Mutations of a nanobody against a clostridial RCK C-terminal domain-containing protein

The target is an RCK C-terminal domain-containing protein from Clostridia, and the binder is a nanobody; both chains are numbered sequentially from their first residue.

Target sequence: MAALMLRPTVISFLDMNTHVGDVILDLEDVVLGPSSPLLGQTLRAVKIPEKTGLIVLAIKKAAGQMIFNPGSDEKLLVGDSMIVLGTDEQINALKRLSHDSGERACP

Starting binder sequence: EVKLVESGGGLVQPGGSLRLSCAASGSISSFLAIGWYRQTPGKQRDLVADILSDGRTIYGDSVKGRFTISRDNTKNTVYLQMNSLKPEDTAVYYCYGVDSSRNNYWGQGTQVTVSS

Predicted complex (target, then binder):
Amino acid sequence: MAALMLRPTVISFLDMNTHVGDVILDLEDVVLGPSSPLLGQTLRAVKIPEKTGLIVLAIKKAAGQMIFNPGSDEKLLVGDSMIVLGTDEQINALKRLSHDSGERACP
Amino acid sequence: EVKLVESGGGLVQPGGSLRLSCAASGSISSFLAIGWYRQTPGKQRDLVADILSDGRTIYGDSVKGRFTISRDNTKNTVYLQMNSLKPEDTAVYYCYGVDSSRNNYWGQGTQVTVSS
Repeated sequence: MAALMLRPTVISFLDMNTHVGDVILDLEDVVLGPSSPLLGQTLRAVKIPEKTGLIVLAIKKAAGQMIFNPGSDEKLLVGDSMIVLGTDEQINALKRLSHDSGERACP
Repeated sequence: EVKLVESGGGLVQPGGSLRLSCAASGSISSFLAIGWYRQTPGKQRDLVADILSDGRTIYGDSVKGRFTISRDNTKNTVYLQMNSLKPEDTAVYYCYGVDSSRNNYWGQGTQVTVSS
């Protein structure tokens, strides 16, 4: 509630992701596993917004730094987490592109 | 706990070669990736090279074609062969690894200076 008193517009925007015309937007992280075909590629090359409709807000690098609004030349590495905004369907599309489950890596 | 220790840094002339070694105090067979980052003063750490558990390698664009990463699991050691060195390669080189539980491991760094 303290954030509402200071930043009511920000709180209202965050509330939108639950009930906007039957569309629910989630803020989630998608971790790149060792079998991912996205490894070694740049954000430009993978074209996540074009393929999924997601917004990539940030990347938490496995090496430790958080990169907000990452550039198109940022390389995706194992253990990186993509912080994304989108619907469950869009997030699942990203997980399929990245083979996040690990099950596809011939378990 | 695994400790990573770099060696092989030093001063070299442009066009020269160096080989860095990263010795692990324990097994690296469970690591998802192990490799090298470098940092120049006032800048963020940059990926140099990474070798994945399945043997795939990933290189930073500025070093691709000149540097080669390799791994020797019997010695728990990762090597970085650096050829055709340029003054722009001057940096502290850090060994870095991430294990299957996503724990991160960093070495203390070794200085590489490329200068005439």

All structures here are computed models, and every effect on binding is likewise a computational call, based on how a structure prediction model scored the interface, not a laboratory measurement.

The first candidate carries isoleucine 58 to tryptophan, in CDR2 of the binder. In the starting design, which is the best design so far, Ile58 rests against the target's Leu39, Gly40 and Leu77. According to the prediction, isoleucine 58 to tryptophan makes the binder much worse at holding the target, and the mutation is dropped. The model no longer places the binder with confidence, so no new contacts can be read. A likely reason is size: tryptophan is far bulkier than isoleucine and may not fit where the smaller side chain sat.

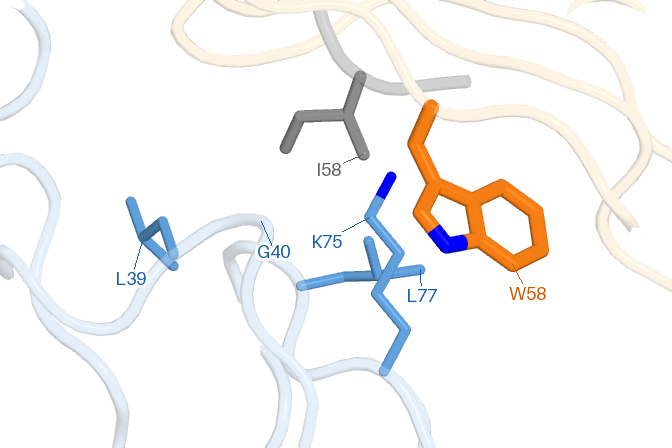
Close-up of isoleucine 58 to tryptophan with the target's Leu39, Gly40, Lys75 and Leu77; the old side chain is gray, the new one orange and the target's residues blue. Here and below, any dashes link polar atoms that lie close in one sampled model; the text counts only contacts that most of the models share.

The next candidate combines two mutations, alanine 33 to phenylalanine in CDR1 and aspartate 54 to serine in CDR2. In the best design so far, Ala33 makes only slight contact with the target's Val78, and Asp54 only slight contact with Pro34. The likely effect of the pair is that predicted binding gets much weaker, and neither mutation is kept. The binder has no reliable placement in the model. Phenylalanine may be too large for a site that held alanine, but the loss of the aspartate's charge happens at the same time, and this candidate cannot separate the two.

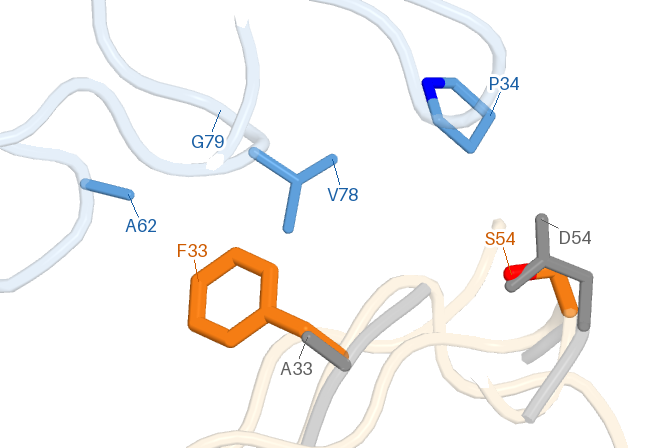
Close-up of alanine 33 to phenylalanine and aspartate 54 to serine, laid onto the earlier design's pose, with the target's Pro34, Ala62, Val78 and Gly79.

Another candidate has asparagine 104 to alanine, in CDR3. The Asn104 side chain hydrogen-bonds to the backbone of the target's Ala62. The predicted affinity class for asparagine 104 to alanine is improved, and the mutation is carried forward. Ala104 only grazes Ala62. Elsewhere, the binder's Val98 now rests on Ala62, and Arg102 hydrogen-bonds to Ser81 and to the backbone of Gly79. In exchange, Leu52 leaves Val78, Arg56 loses its hydrogen bond to the backbone of Ser36, and Tyr96 loses its bond to the backbone of Ala62. The new polar contacts of Arg102 may outweigh what is given up.

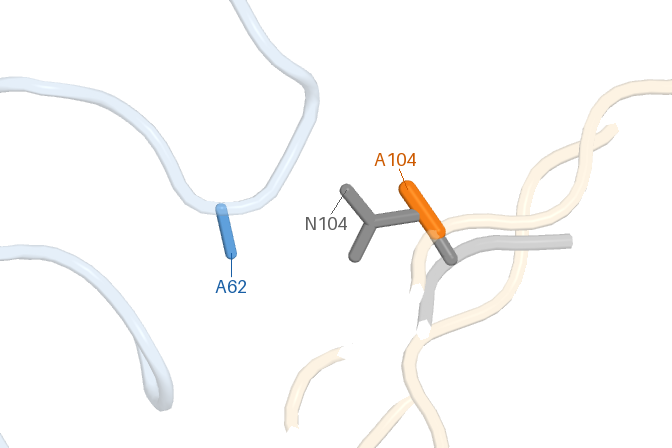
Close-up of asparagine 104 to alanine with the target's Ala62.

The following candidate tests isoleucine 58 to valine in CDR2. In the best design so far, Ile58 lies against the target's Gly40 and Leu77. Our model suggests that isoleucine 58 to valine hinders recognition of the target, and isoleucine stays. Val58 still lies against Gly40 and Leu77, while Arg102 loses its hydrogen bond to the backbone of Gly79. Valine is slightly smaller than isoleucine, so it probably buries less greasy surface even though it meets the same residues.

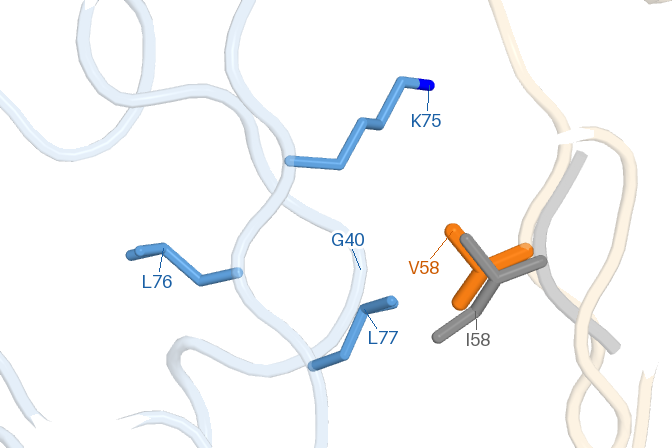
Close-up of isoleucine 58 to valine with the target's Gly40, Lys75, Leu76 and Leu77.

Next comes aspartate 50 to alanine, also in CDR2. Asp50 makes only marginal contact with the target's Leu77. It is through aspartate 50 to alanine that the binder is modified, and its predicted affinity for the target falls a long way. The aspartate is therefore retained. The variant has no dependable pose from which to read contacts. The mutation removes a negative charge, but the slight contact with Leu77 does not explain so large a predicted loss.

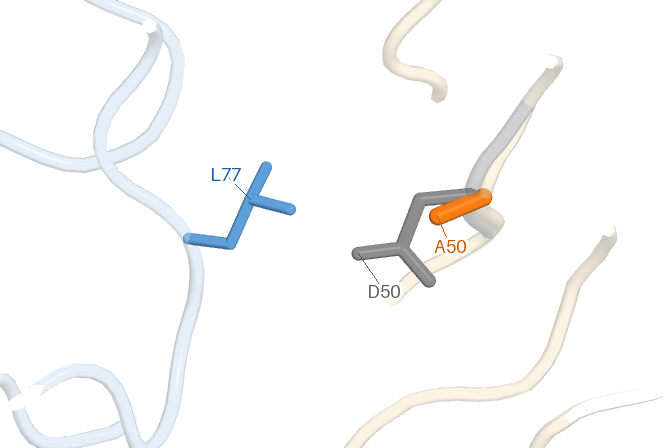
Close-up of aspartate 50 to alanine, laid onto the earlier design's pose, with the target's Leu77.

Two neighboring CDR2 residues change together in the next candidate: isoleucine 58 to leucine and tyrosine 59 to serine. Ile58 rests on the target's Gly40 and Leu77, and Tyr59 lightly touches Lys75. According to the prediction, the two mutations together make the binder much worse at holding the target, and both are dropped. The model gives no trustworthy arrangement of the interface. Leucine is as greasy as isoleucine but differently branched, and serine lacks tyrosine's aromatic ring; either change could matter, and the pair does not show which does.

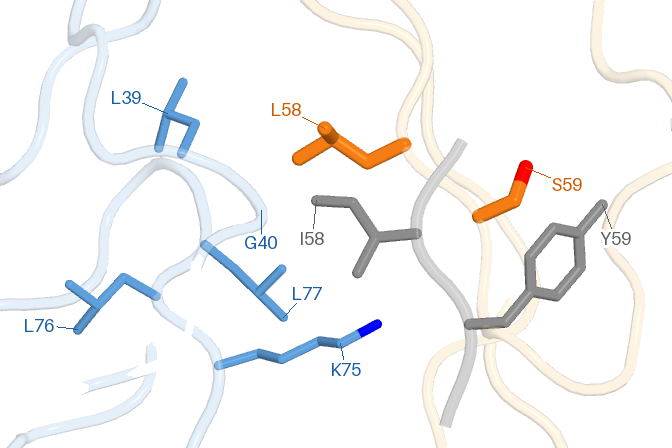
Close-up of isoleucine 58 to leucine and tyrosine 59 to serine with the target's Leu39, Gly40, Lys75, Leu76 and Leu77.

The candidate after that carries arginine 56 to glutamate, again in CDR2. The Arg56 side chain hydrogen-bonds to the backbone of the target's Pro34. The likely effect of arginine 56 to glutamate is that predicted binding gets much weaker, so the arginine remains. No well-defined pose survives in the model. The mutation swaps a positive charge for a negative one, which probably costs the binder its hydrogen bond at Pro34.

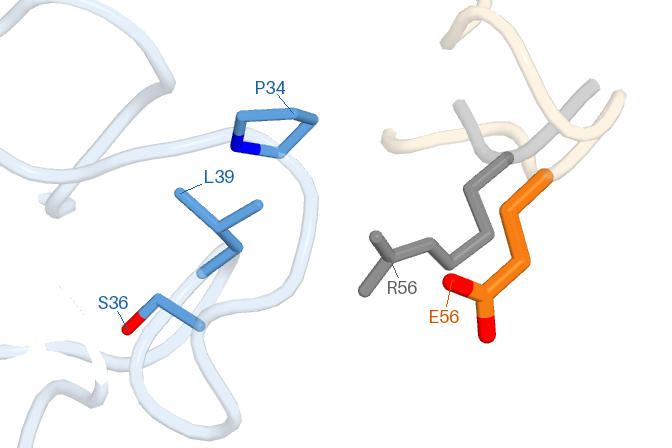
Close-up of arginine 56 to glutamate with the target's Pro34, Ser36 and Leu39.

In CDR3, a further candidate has arginine 102 to asparagine. In the best design so far, Arg102 lies along the target's Val31 and Gly79 and hydrogen-bonds to Ser81 and to the backbone of Gly79. The predicted affinity class for arginine 102 to asparagine is compromised, and the mutation is not kept. Asn102 only skims Val31 and Gly79, and both hydrogen bonds are gone. Asparagine is polar but shorter and uncharged, so it probably cannot reach as much of the target.

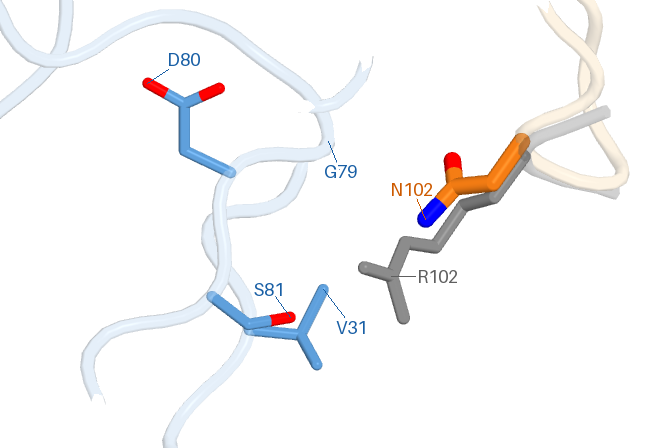
Close-up of arginine 102 to asparagine with the target's Val31, Gly79, Asp80 and Ser81.

CDR1 is changed next, by alanine 33 to leucine. Ala33 has only a light contact with the target's Val78. Our model suggests that alanine 33 to leucine strongly hinders recognition of the target, and alanine is kept. The binder's position becomes uncertain, leaving no contacts to compare. Leucine would be chemically at home beside a valine, so the likelier problem is its greater bulk.

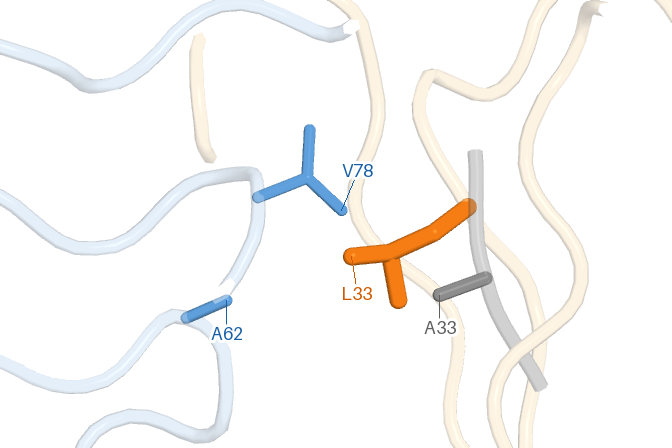
Close-up of alanine 33 to leucine with the target's Ala62 and Val78.

Another paired candidate joins leucine 32 to proline in CDR1 with alanine 104 to methionine in CDR3. Leu32 lies against the target's Pro34 and Val78, and Ala104 just brushes Ala62. It is through these two mutations that the binder is modified, and its predicted affinity for the target falls sharply. Neither is carried forward. The model cannot settle on a pose. Proline is rigid and may disturb the loop, while methionine adds bulk near Ala62; the two effects cannot be told apart here.

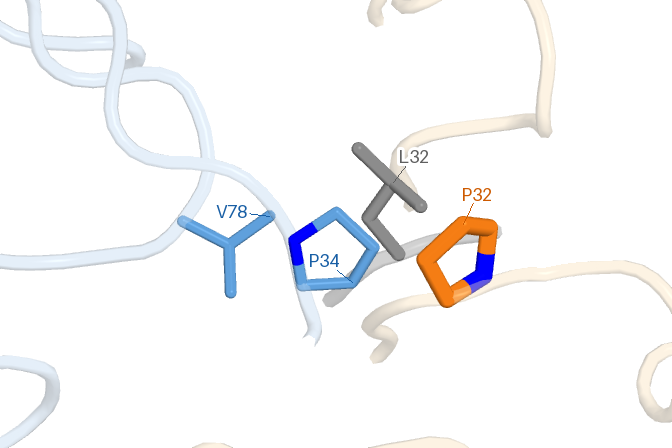
Close-up of leucine 32 to proline with the target's Pro34 and Val78.

The same CDR1 position changes again in a candidate pairing leucine 32 to aspartate with valine 98 to isoleucine in CDR3. Leu32 rests on the target's Pro34 and Val78, and Val98 on Ala62. According to the prediction, the pair makes the binder better at holding the target, and both mutations are carried forward. Asp32 keeps only Pro34, while Ile98 moves from Ala62 to Val78. Ala33 now rests on Val78 and Leu52 on Leu39, and Arg56 regains its hydrogen bond to the backbone of Ser36. These added contacts may account for the gain, though it cannot be assigned to either mutation alone.

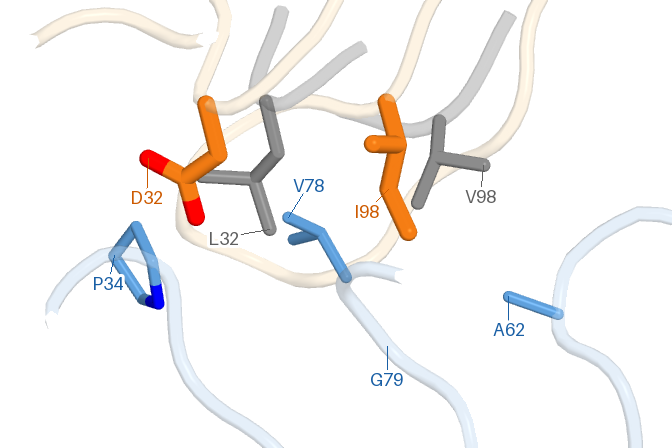
Close-up of leucine 32 to aspartate and valine 98 to isoleucine with the target's Pro34, Ala62, Val78 and Gly79.

Aspartate 32 to methionine then returns a greasy side chain to CDR1. Asp32 touches the target's Pro34. The likely effect of aspartate 32 to methionine is that predicted binding gets neither stronger nor weaker, and the best design so far keeps its aspartate. Met32 reaches both Pro34 and Val78, but Ala33 and Ile98 no longer rest on Val78. The greasy contact gained probably offsets those lost.

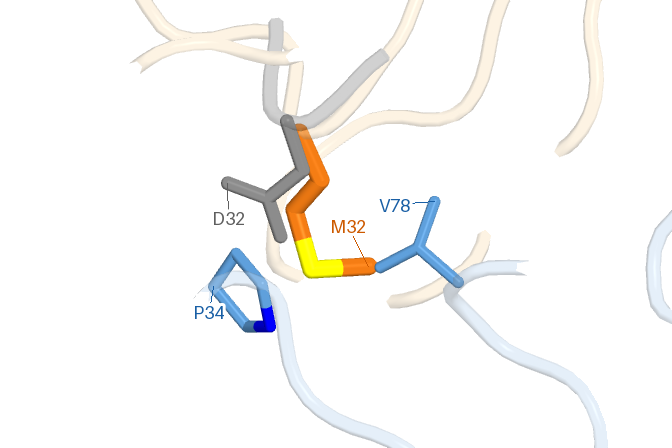
Close-up of aspartate 32 to methionine with the target's Pro34 and Val78.

The next candidate has isoleucine 98 to tyrosine in CDR3. Ile98 lies against the target's Val78. The predicted affinity class for isoleucine 98 to tyrosine is unaltered, and isoleucine remains. Tyr98 spreads over Ala62, Val78 and Gly79, and the neighboring Tyr96 gains a hydrogen bond to the backbone of Ala62. The larger aromatic side chain evidently finds room in the model, but the contacts do not explain why the extra ones bring no predicted benefit.

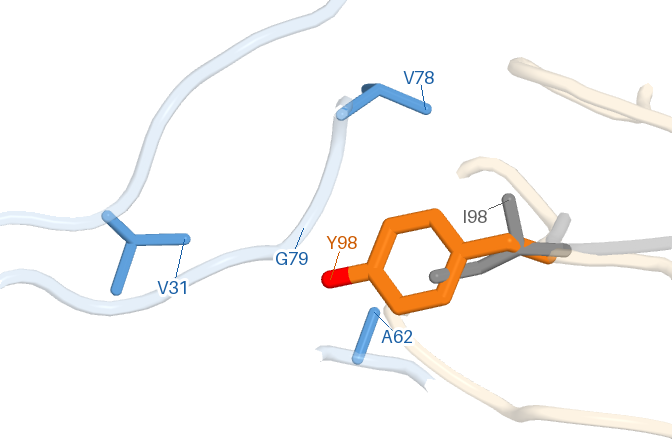
Close-up of isoleucine 98 to tyrosine with the target's Val31, Ala62, Val78 and Gly79.

A CDR2 candidate follows with tyrosine 59 to phenylalanine. Tyr59 has only a faint contact with the target's Lys75. Our model suggests that tyrosine 59 to phenylalanine does not affect recognition of the target, and tyrosine stays in place. Phe59 keeps the same faint contact. The two side chains differ only by a hydroxyl group, which therefore seems to contribute little here.

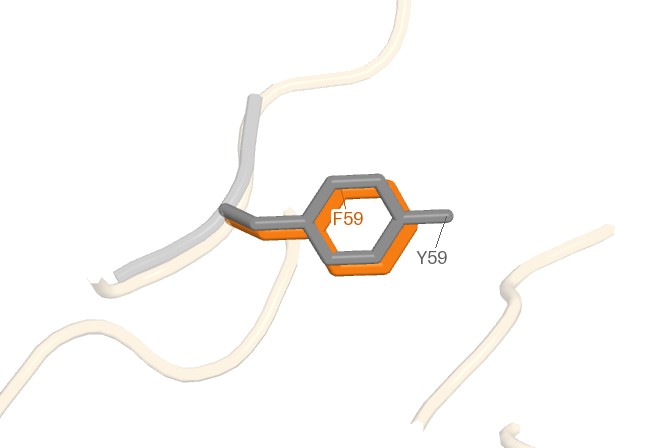
Close-up of tyrosine 59 to phenylalanine, with no target residue close enough to be drawn.

Arginine 102 to leucine is the next mutation, in CDR3. In the best design so far, Arg102 rests on the target's Val31. It is through arginine 102 to leucine that the binder is modified, and its predicted affinity for the target falls a long way. The arginine is retained. Leu102 meets Val31 and Gly79 only lightly, although Tyr96 gains packing against Ala62 and a hydrogen bond to its backbone. Losing the arginine's charge and length probably costs more than these contacts return.

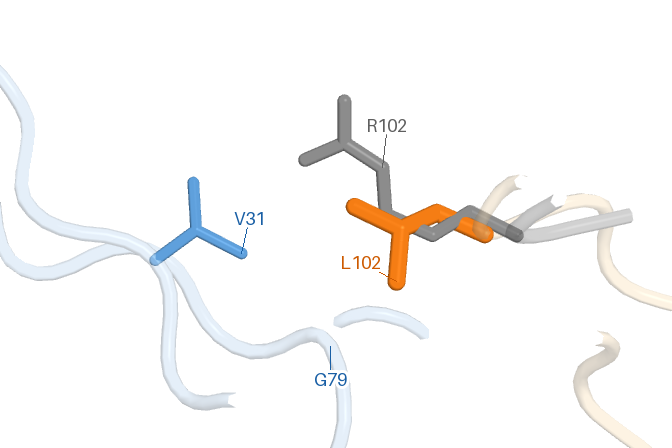
Close-up of arginine 102 to leucine with the target's Val31 and Gly79.

Isoleucine 58 to valine is now tried again, this time in the updated design. Ile58 lies against the target's Leu39, Gly40 and Leu77. According to the prediction, isoleucine 58 to valine makes the binder worse at holding the target, and isoleucine is kept once more. Val58 touches Gly40, Lys75 and Leu77 but loses Leu39, while Leu52 gains Val78. As before, the smaller side chain probably fills the greasy site less well.

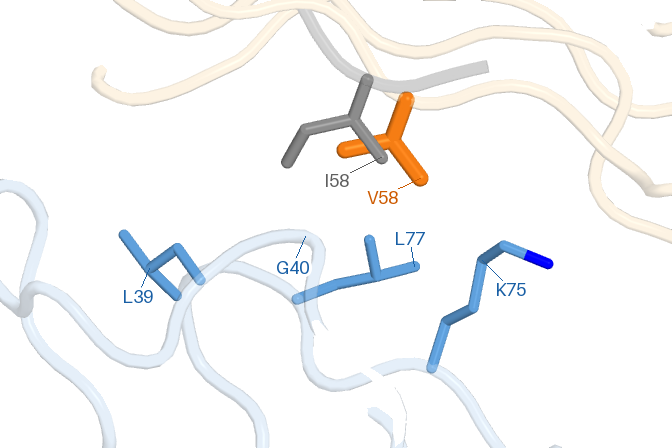
Close-up of isoleucine 58 to valine with the target's Leu39, Gly40, Lys75 and Leu77.

The next candidate carries alanine 33 to glycine in CDR1. Ala33 rests on the target's Val78. The likely effect of alanine 33 to glycine is that predicted binding gets stronger, and the mutation is carried forward. Gly33 barely meets Val78, and Ile98 moves off it, but Leu52 now rests there. Tyr96 gains hydrogen bonds to the backbone of Ala62 and Ala63. Removing even a methyl group may give the neighboring side chains room to settle.

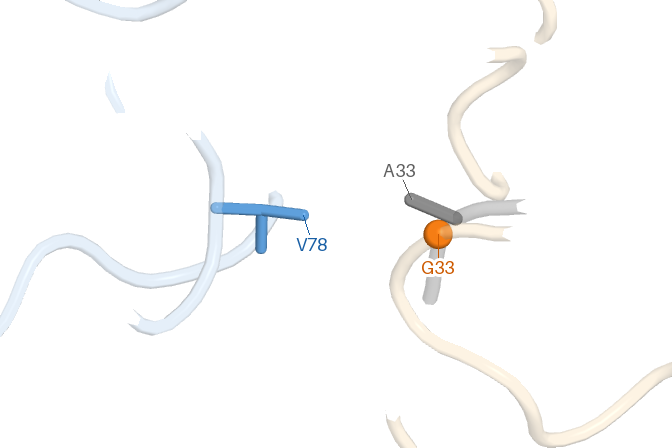
Close-up of alanine 33 to glycine with the target's Val78.

Arginine 102 to asparagine is also repeated in the updated design. Arg102 rests on the target's Val31. The predicted affinity class for arginine 102 to asparagine is again compromised, and the arginine stays. Asn102 has only weak contact with Val31 and Gly79. The shorter, uncharged side chain probably covers less of the target, even without hydrogen bonds to lose.

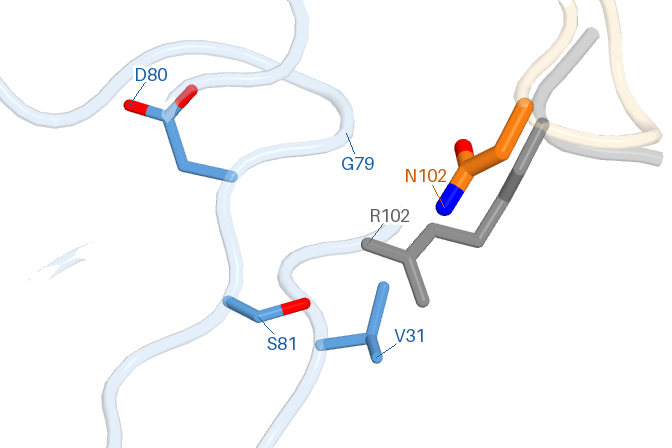
Close-up of arginine 102 to asparagine with the target's Val31, Gly79, Asp80 and Ser81.

The last candidate has glycine 33 to phenylalanine in CDR1. Gly33 makes slight contact with the target's Val78. Our model suggests that glycine 33 to phenylalanine strongly hinders recognition of the target, and glycine is kept. The predicted placement is no longer reliable. Here phenylalanine acts alone, and its bulk is the probable cause.

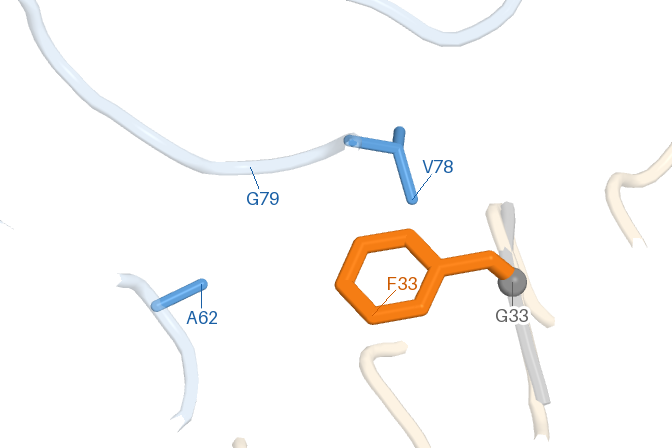
Close-up of glycine 33 to phenylalanine, laid onto the earlier design's pose, with the target's Ala62, Val78 and Gly79.

The best design overall is the one with alanine 33 to glycine, which also carries asparagine 104 to alanine, leucine 32 to aspartate and valine 98 to isoleucine. Its predicted binding is far better than that of the starting design, and confidence in its modelled interface is moderate.

Final binder sequence: EVKLVESGGGLVQPGGSLRLSCAASGSISSFDGIGWYRQTPGKQRDLVADILSDGRTIYGDSVKGRFTISRDNTKNTVYLQMNSLKPEDTAVYYCYGIDSSRNAYWGQGTQVTVSS

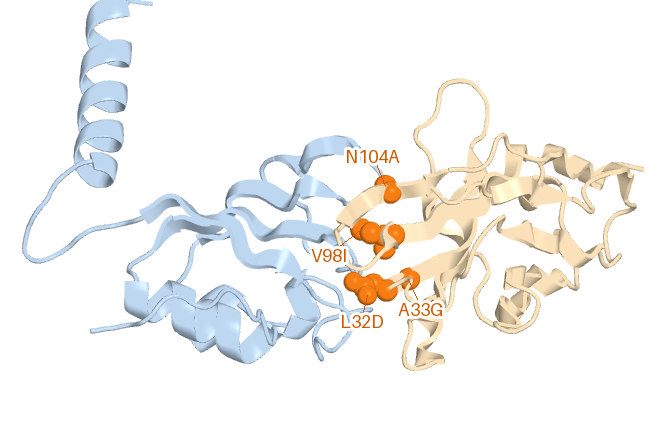
The whole final complex, with the target pale blue, the binder pale orange and the side chains that differ from the start shown as orange spheres.

Taken together, the predictions favor a binder that covers this target's greasy surface with side chains of fitted size and secures its edges with polar ones. At binder position 58, facing Leu39, Gly40 and Leu77, they favor isoleucine: valine is worse in two backgrounds and tryptophan much worse, while leucine was tried only alongside a second mutation. Position 33, near Val78, should be as small as possible, with glycine ahead of alanine and both leucine and phenylalanine to be avoided.

Arginine is favored at position 102, beside Val31, where neither a short polar residue nor a greasy one replaces it. Arginine also suits position 56, where it hydrogen-bonds to the backbone of Pro34 and Ser36; a negative charge there should be avoided. Asp50 is best left alone, although its contacts do not show why. Alanine is favored over asparagine at position 104, a reminder that removing one hydrogen bond can help if the rest of the interface adjusts.

Other positions are more forgiving. Position 32 accepts aspartate or methionine about equally, position 98 accepts isoleucine or tyrosine, and position 59 does not need tyrosine's hydroxyl. The benefit of aspartate 32 and isoleucine 98 was seen only for the two together. Finally, Tyr96 on Ala62 and Ala63, Leu47 on Leu77, Tyr37 and Trp106 on Ala63, and the salt bridge from Asp61 to Lys75 all appear in the final model. None of these binder residues was mutated, so their importance is inferred from contacts alone, and keeping them is the cautious choice.